Side-chain replacements in a nanobody designed against a VapC45 PIN-like protein

The target, a VapC45 PIN-like domain-containing protein from Burkholderiales, is represented by this sequence: MNFLLDNNLPPQWAPALAEASQGVLAGRIGEVCHLRGRFPKNTDDIVWLRTLGEERDWAILSVDAFRKKNGAERQVIRQYGLSVFVLQSSWSSRKYWDKLSQLVLWWPRIVDQANTVERAAVEVPWRVSTRFKQL

The starting binder is a 120-residue nanobody: QVQLVESGGALVQPGGSLRLSCAASGFTVSDKGVSWYRQAPGKEREWVAAILRYTGSGSYEDSVKGRFTISRDDARNTVYLQMNSLKPEDTAVYYCARREFRGRRYVYYWGQGTQVTVSS

Folding the sequences together gives this model.
Amino acid sequence: MNFLLDNNLPPQWAPALAEASQGVLAGRIGEVCHLRGRFPKNTDDIVWLRTLGEERDWAILSVDAFRKKNGAERQVIRQYGLSVFVLQSSWSSRKYWDKLSQLVLWWPRIVDQANTVERAAVEVPWRVSTRFKQL
Amino acid sequence: QVQLVESGGALVQPGGSLRLSCAASGFTVSDKGVSWYRQAPGKEREWVAAILRYTGSGSYEDSVKGRFTISRDDARNTVYLQMNSLKPEDTAVYYCARREFRGRRYVYYWGQGTQVTVSS
């Protein structure tokens, strides 16, 4: 699975996760990139979602549940069968290093979910001992 | 050398139950995620359920959630799909599979399939 981190996550987390995954997750991940490194500044969410959908085999790590008006973003996600992992709101009150360390603990589970379940659409709780919550 | 063999497909009445088995060889089902797919006549193959390797949890497509249960027996290297409250719409060839991400694409390892027919 290829992974894209959305604009609400630190850009440096993408190469960090990619490097930490080498060897251990060989044959399970492709690219790990960030929205700022892949798309022009201010690219509309519909546009980059559709682009990834047409490329296929992308999972999005986001804090945005795509619950905005009209549901157009969620419709594109559903139409193209994109996988989405949404950090629950409980993450927003955490400090930078706490969030990064917790994401690293979640990462093998995120990769397993993305590779095994087609069209994974889940929330990532703060506690690693819990299951993903279905979106 | 990876092999998946499905069994347990049958003709069953609506509301009935059936258990499918997927015997694996050439890999360990506890080390790899395994999924069930189905293909109805004239339709594309669709994902139905998966058992996650890391947690052992089941994940389900919305139309089967609450009716189907996926499980595994590590000692037998086998994955099961328990299908309850069967409907005519569940009529399909059922496949178990695993996939690997190689470069930028998935490579699938398919079983031969087992026919499930739900008819009155």

The site comprises a largely helical stretch of the target from P108 to E118, the N-terminal M1 and N2, the loop from G27 to G30, and residues around D57 and R131. The nanobody meets it with its three binding loops (CDR1 to CDR3) and part of its framework. Numbering is sequential along each chain and follows no antibody scheme. All structures and binding effects are computed, not measured. Each mutant is made from, and compared with, the best design so far, called the working design.

The first mutant carries S57R in CDR2, and its predicted affinity is much lower. The original serine rests against target R131, whereas the mutant cannot be placed reliably on the target. A long, positive side chain beside another arginine probably brings both repulsion and crowding, and the starting design is retained.

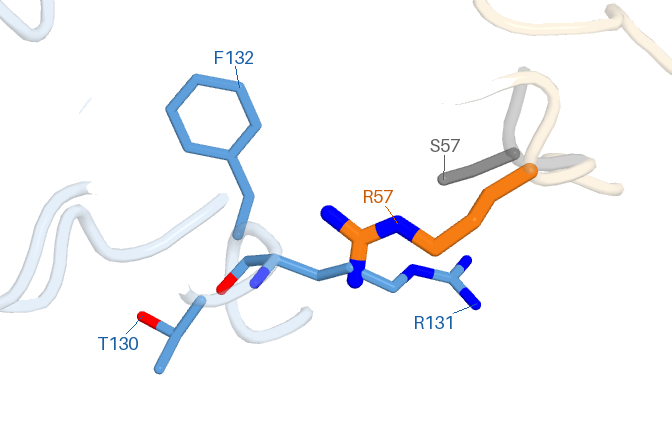
S57R laid onto the earlier design's pose, with the old side chain in gray, the new one in orange and target T130, R131 and F132 in blue. These views use one predicted model apiece and draw its polar contacts as dashes; the text follows the consensus of the predictions, so the two can differ.

Combining F101G and G103A in CDR3 also lowers predicted affinity sharply. Binder F101 lies against target M1, N2, R28, I29, G30 and D57, with a main-chain hydrogen bond to G27, while binder G103 only grazes target G30. No dependable complex emerges for the mutant. Loss of the ring is the likelier cause, but the two replacements are not separated here.

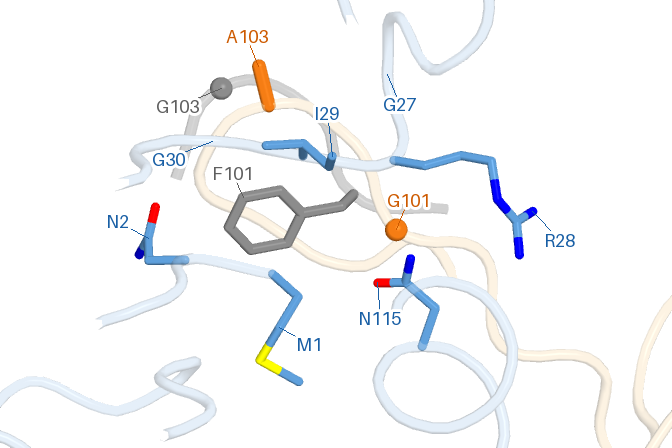
F101G and G103A with target M1, N2, G27 to G30 and N115.

With L52K in CDR2, predicted affinity is far lower. The leucine sits against target D112, Q113 and T116, and the lysine mutant has no trustworthy binding geometry. Although lysine might pair with the aspartate, this position seems to need compact, nonpolar packing against the helix, where burying a charge would be costly.

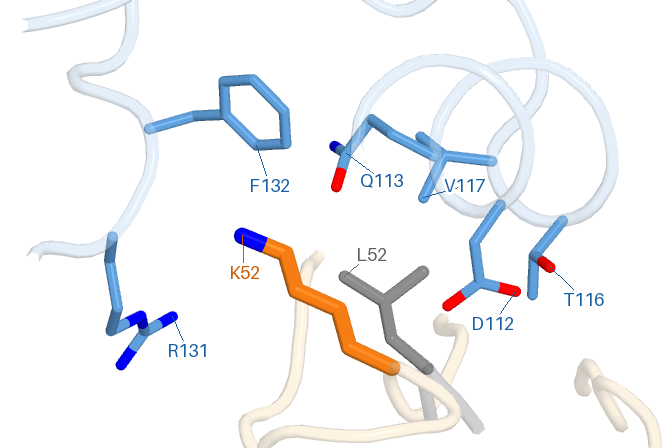
L52K laid onto the earlier design's pose, near target D112, Q113 and T116.

The CDR2 replacement S57D gives much higher predicted affinity and enters the working design. Where serine simply touched target R131, aspartate forms a salt bridge. Together with the arginine result, this suggests that charge complementarity governs the position. Elsewhere, binder Y106 gains a backbone hydrogen bond to the target's own D57, binder R53 loses its packing against target D112, and binder R105 approaches the similarly charged target R56.

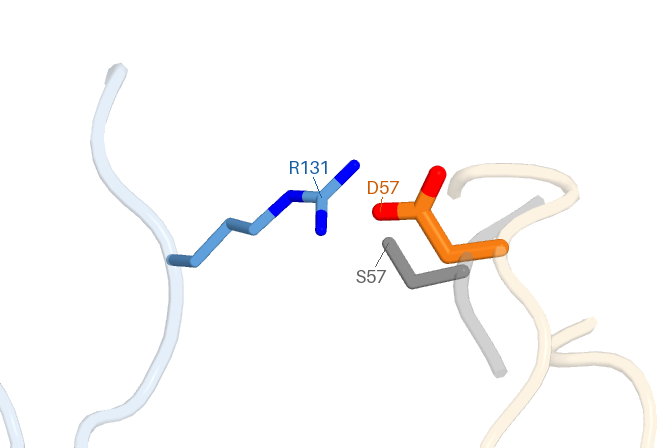
S57D beside target R131.

Y106F, in CDR3, leaves predicted affinity essentially unchanged and is not kept. Phenylalanine preserves the packing against target M1, D57 and N115 and the backbone bond to D57, but gives up the hydrogen bond to N115. Binder R99 and F101 also shed some contacts. The ring therefore appears to matter more than its hydroxyl.

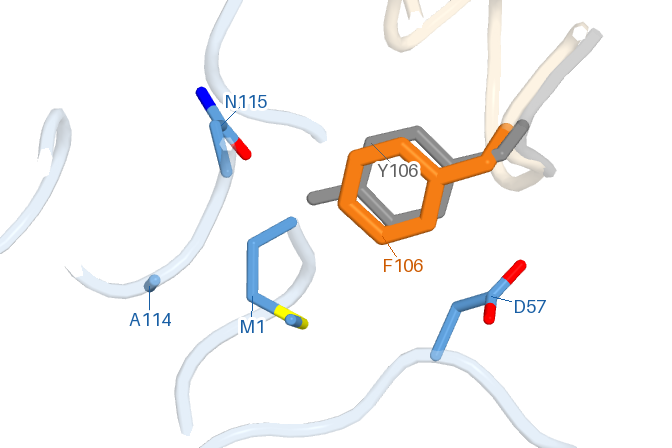
Y106F among target M1, D57, A114 and N115.

Predicted affinity falls steeply with F101E in CDR3. The phenylalanine's broad contact with the target's N-terminus and the G27 to G30 loop gives way to a complex that cannot be modelled with confidence. Glutamate presumably cannot stand in for a flat, hydrophobic ring, even with target R28 nearby. This single replacement shows that position 101 is sensitive on its own.

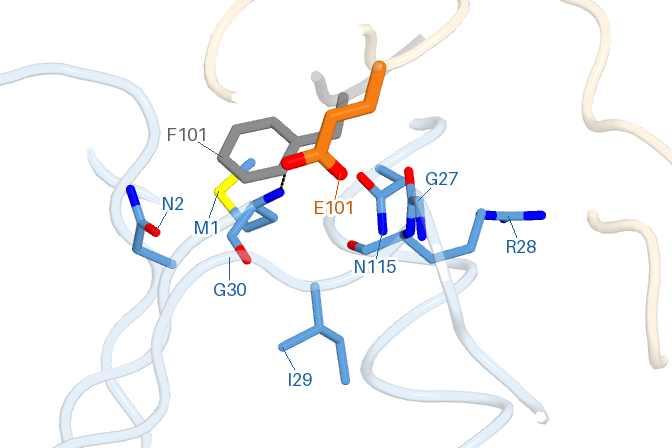
F101E with target M1, N2, G27 to G30 and N115.

The CDR3 mutant R104T has lower predicted affinity. In the working design, the arginine forms salt bridges with target E31 and E55 and a backbone hydrogen bond to N2, despite lying near target R38. Threonine merely brushes target D57. The likely cost is that it offers no polar contact in exchange, and a new backbone bond from binder D31 to target R28 apparently does not compensate.

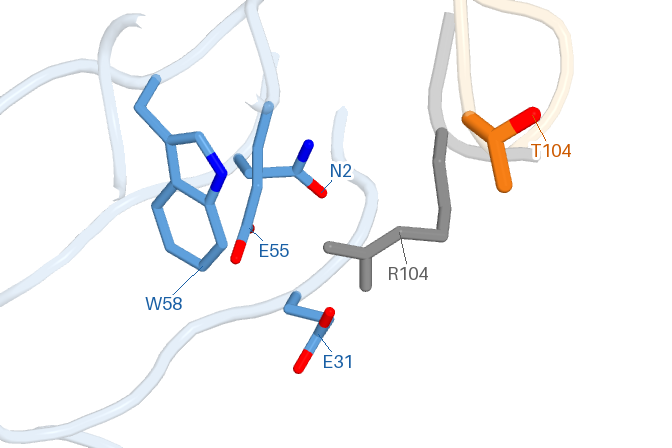
R104T near target N2, E31, E55 and W58.

R53Y in CDR2 raises predicted affinity, and this mutant becomes the working design. The arginine held its positive charge close to target R28. Tyrosine keeps the contact with R28 and the backbone hydrogen bond to target D112, and also packs against that aspartate. Binder D31 gains a salt bridge and a backbone bond to target R28, while binder L52 gains contact with target D112. A neutral ring plausibly relieves the repulsion, outweighing contacts lost at binder R99 and Y106.

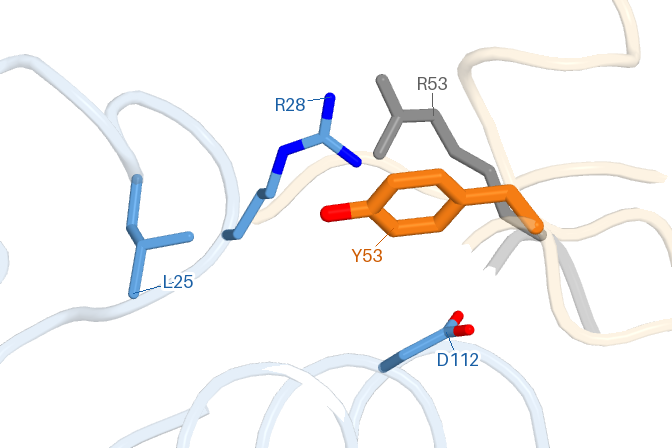
R53Y with target L25, R28 and D112.

When R99K and F101W are made together in CDR3, predicted affinity is lower. Lysine retains the salt bridge with target E118 and touches N115, but lacks the arginine's hydrogen bonds to the backbone of target A114 and N115. Tryptophan covers much the same surface as phenylalanine, without the main-chain bond to target G27. Binder R104 also loses its salt bridge to target E31. Either replacement could be responsible, although both conserve the general character of the side chain.

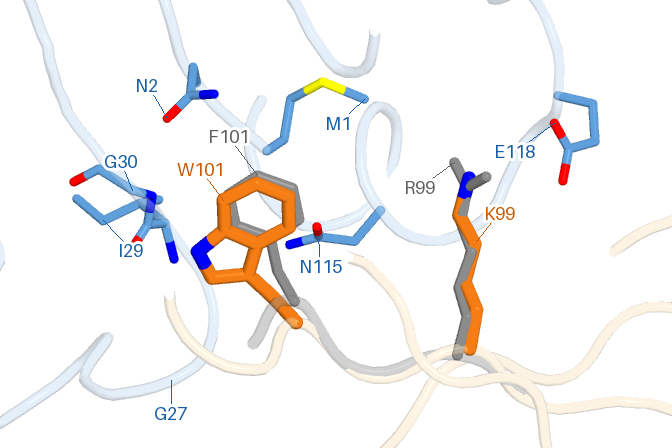
R99K and F101W with target M1, N2, G27, I29, G30, N115 and E118.

For Y54F in CDR2, predicted affinity is about the same, and tyrosine stays. Both rings lie against target P108, R109 and D112, and both residues make the backbone hydrogen bond to D112. The hydroxyl seems to add little on this part of the helix.

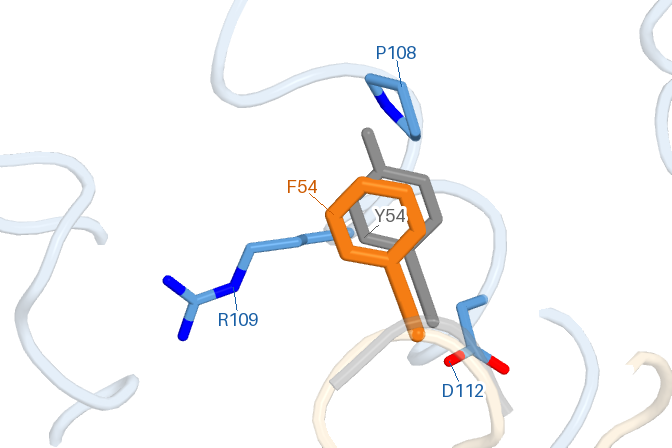
Y54F against target P108, R109 and D112.

G58A, also in CDR2, makes no appreciable difference to predicted affinity and is not carried forward. Glycine has only a glancing contact with target R131, and alanine has no persistent partner. The added methyl group is probably tolerated because it sits at the margin of the interface.

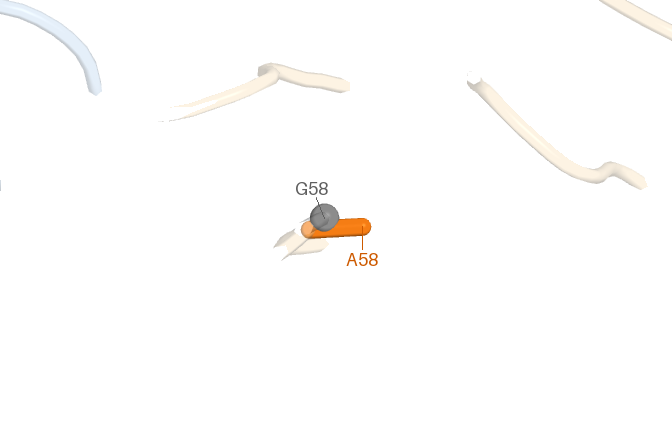
G58A, with no target residue close enough to be drawn.

The CDR3 replacement Y108D results in much lower predicted affinity. Tyrosine hydrogen-bonds to target E118, whereas aspartate makes no lasting contact with the target. Binder R99 also loses its bonds to the backbone of target A114 and N115. A negative charge may be repelled by the glutamate and may also draw the binder's arginine out of position.

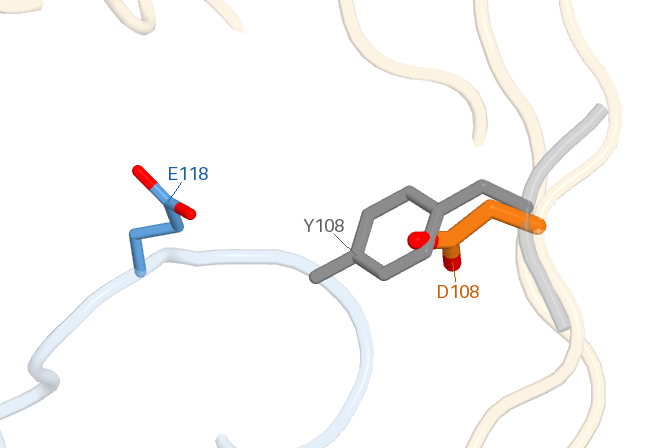
Y108D and target E118.

The CDR3 pair R104N and Y106F yields higher predicted affinity, and both replacements join the working design. Asparagine trades the arginine's salt bridge with target E31 for a hydrogen bond to target N2. Phenylalanine keeps the packing against target M1, D57 and N115, losing hydrogen bonds to M1 and N115 but gaining a backbone bond to D57. Y106F alone was neutral in an earlier background, which hints at a role for asparagine, but the gain can be assigned only to the pair.

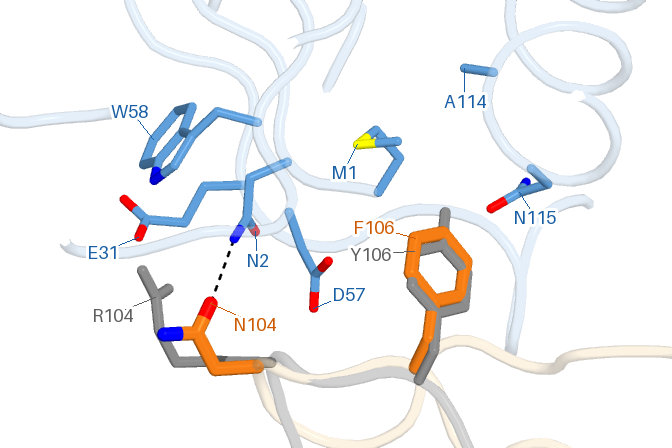
R104N and Y106F with target M1, N2, E31, D57 and N115.

Predicted affinity is far lower for Y54R in CDR2. The tyrosine lay along target P108, R109 and D112, and no reliable bound arrangement is found once arginine replaces it. Since phenylalanine was tolerated, the probable causes are loss of the ring and a positive charge placed beside target R109.

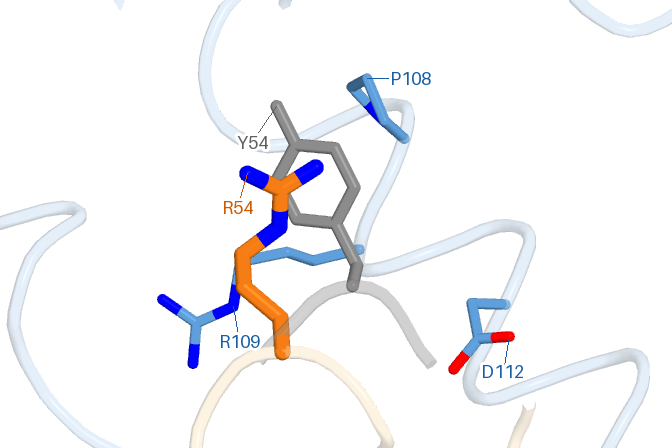
Y54R beside target P108, R109 and D112.

Y108K in CDR3 lowers predicted affinity, so tyrosine remains. Lysine converts the hydrogen bond with target E118 into a salt bridge, while binder N104 loses its bond to target N2. The penalty is milder than that of aspartate, as charge would suggest, but the local contacts do not fully explain the preference for tyrosine.

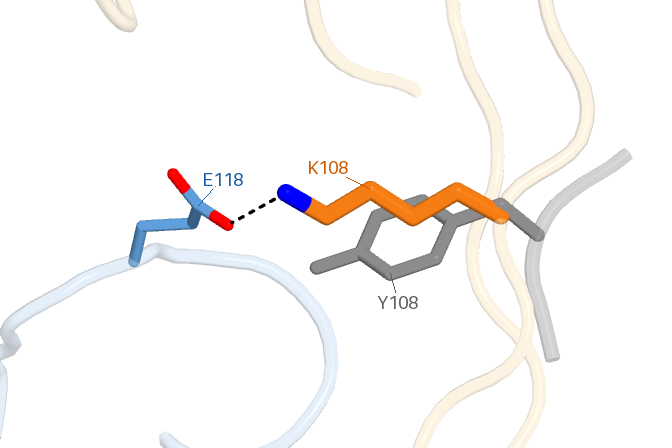
Y108K and target E118.

The best design overall carries R53Y, S57D, R104N and Y106F. Its interface is modelled with confidence, and its predicted affinity is much higher than that of the start. Its sequence is: QVQLVESGGALVQPGGSLRLSCAASGFTVSDKGVSWYRQAPGKEREWVAAILYYTGDGSYEDSVKGRFTISRDDARNTVYLQMNSLKPEDTAVYYCARREFRGNRFVYYWGQGTQVTVSS

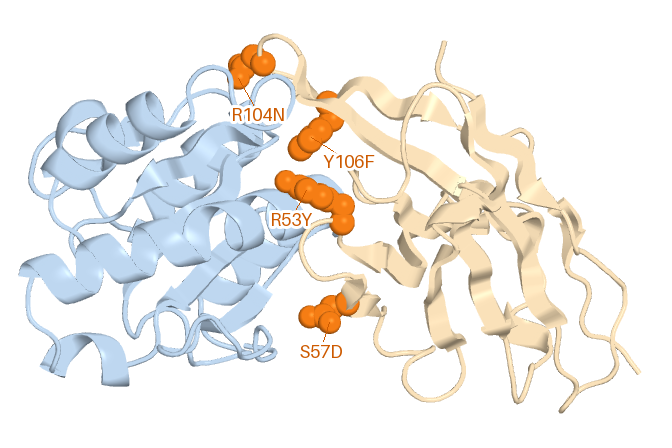
The whole final complex, with the target in pale blue, the binder in pale orange and the side chains that differ from the start as orange spheres.

Against this target, the predictions favor a CDR2 with leucine at 52 and uncharged aromatic rings at 53 and 54, covering the helix around target D112, together with an aspartate at 57 facing target R131. In CDR3 they favor phenylalanine at 101 against the target's N-terminus and adjacent loop, and asparagine at 104 paired with phenylalanine at 106. Binder Y108 and R99 engage target E118, as do the framework residues Y37 and W47, which were not varied.

The features to avoid are positive charge at binder positions 52, 53, 54 and 57, an acidic residue at 101, and either charge at 108. A nearby opposite charge on the target is not enough to justify a charged replacement: predicted affinity rises when a salt bridge takes the place of a serine's contact, but falls when the charge displaces a well-placed leucine or aromatic ring.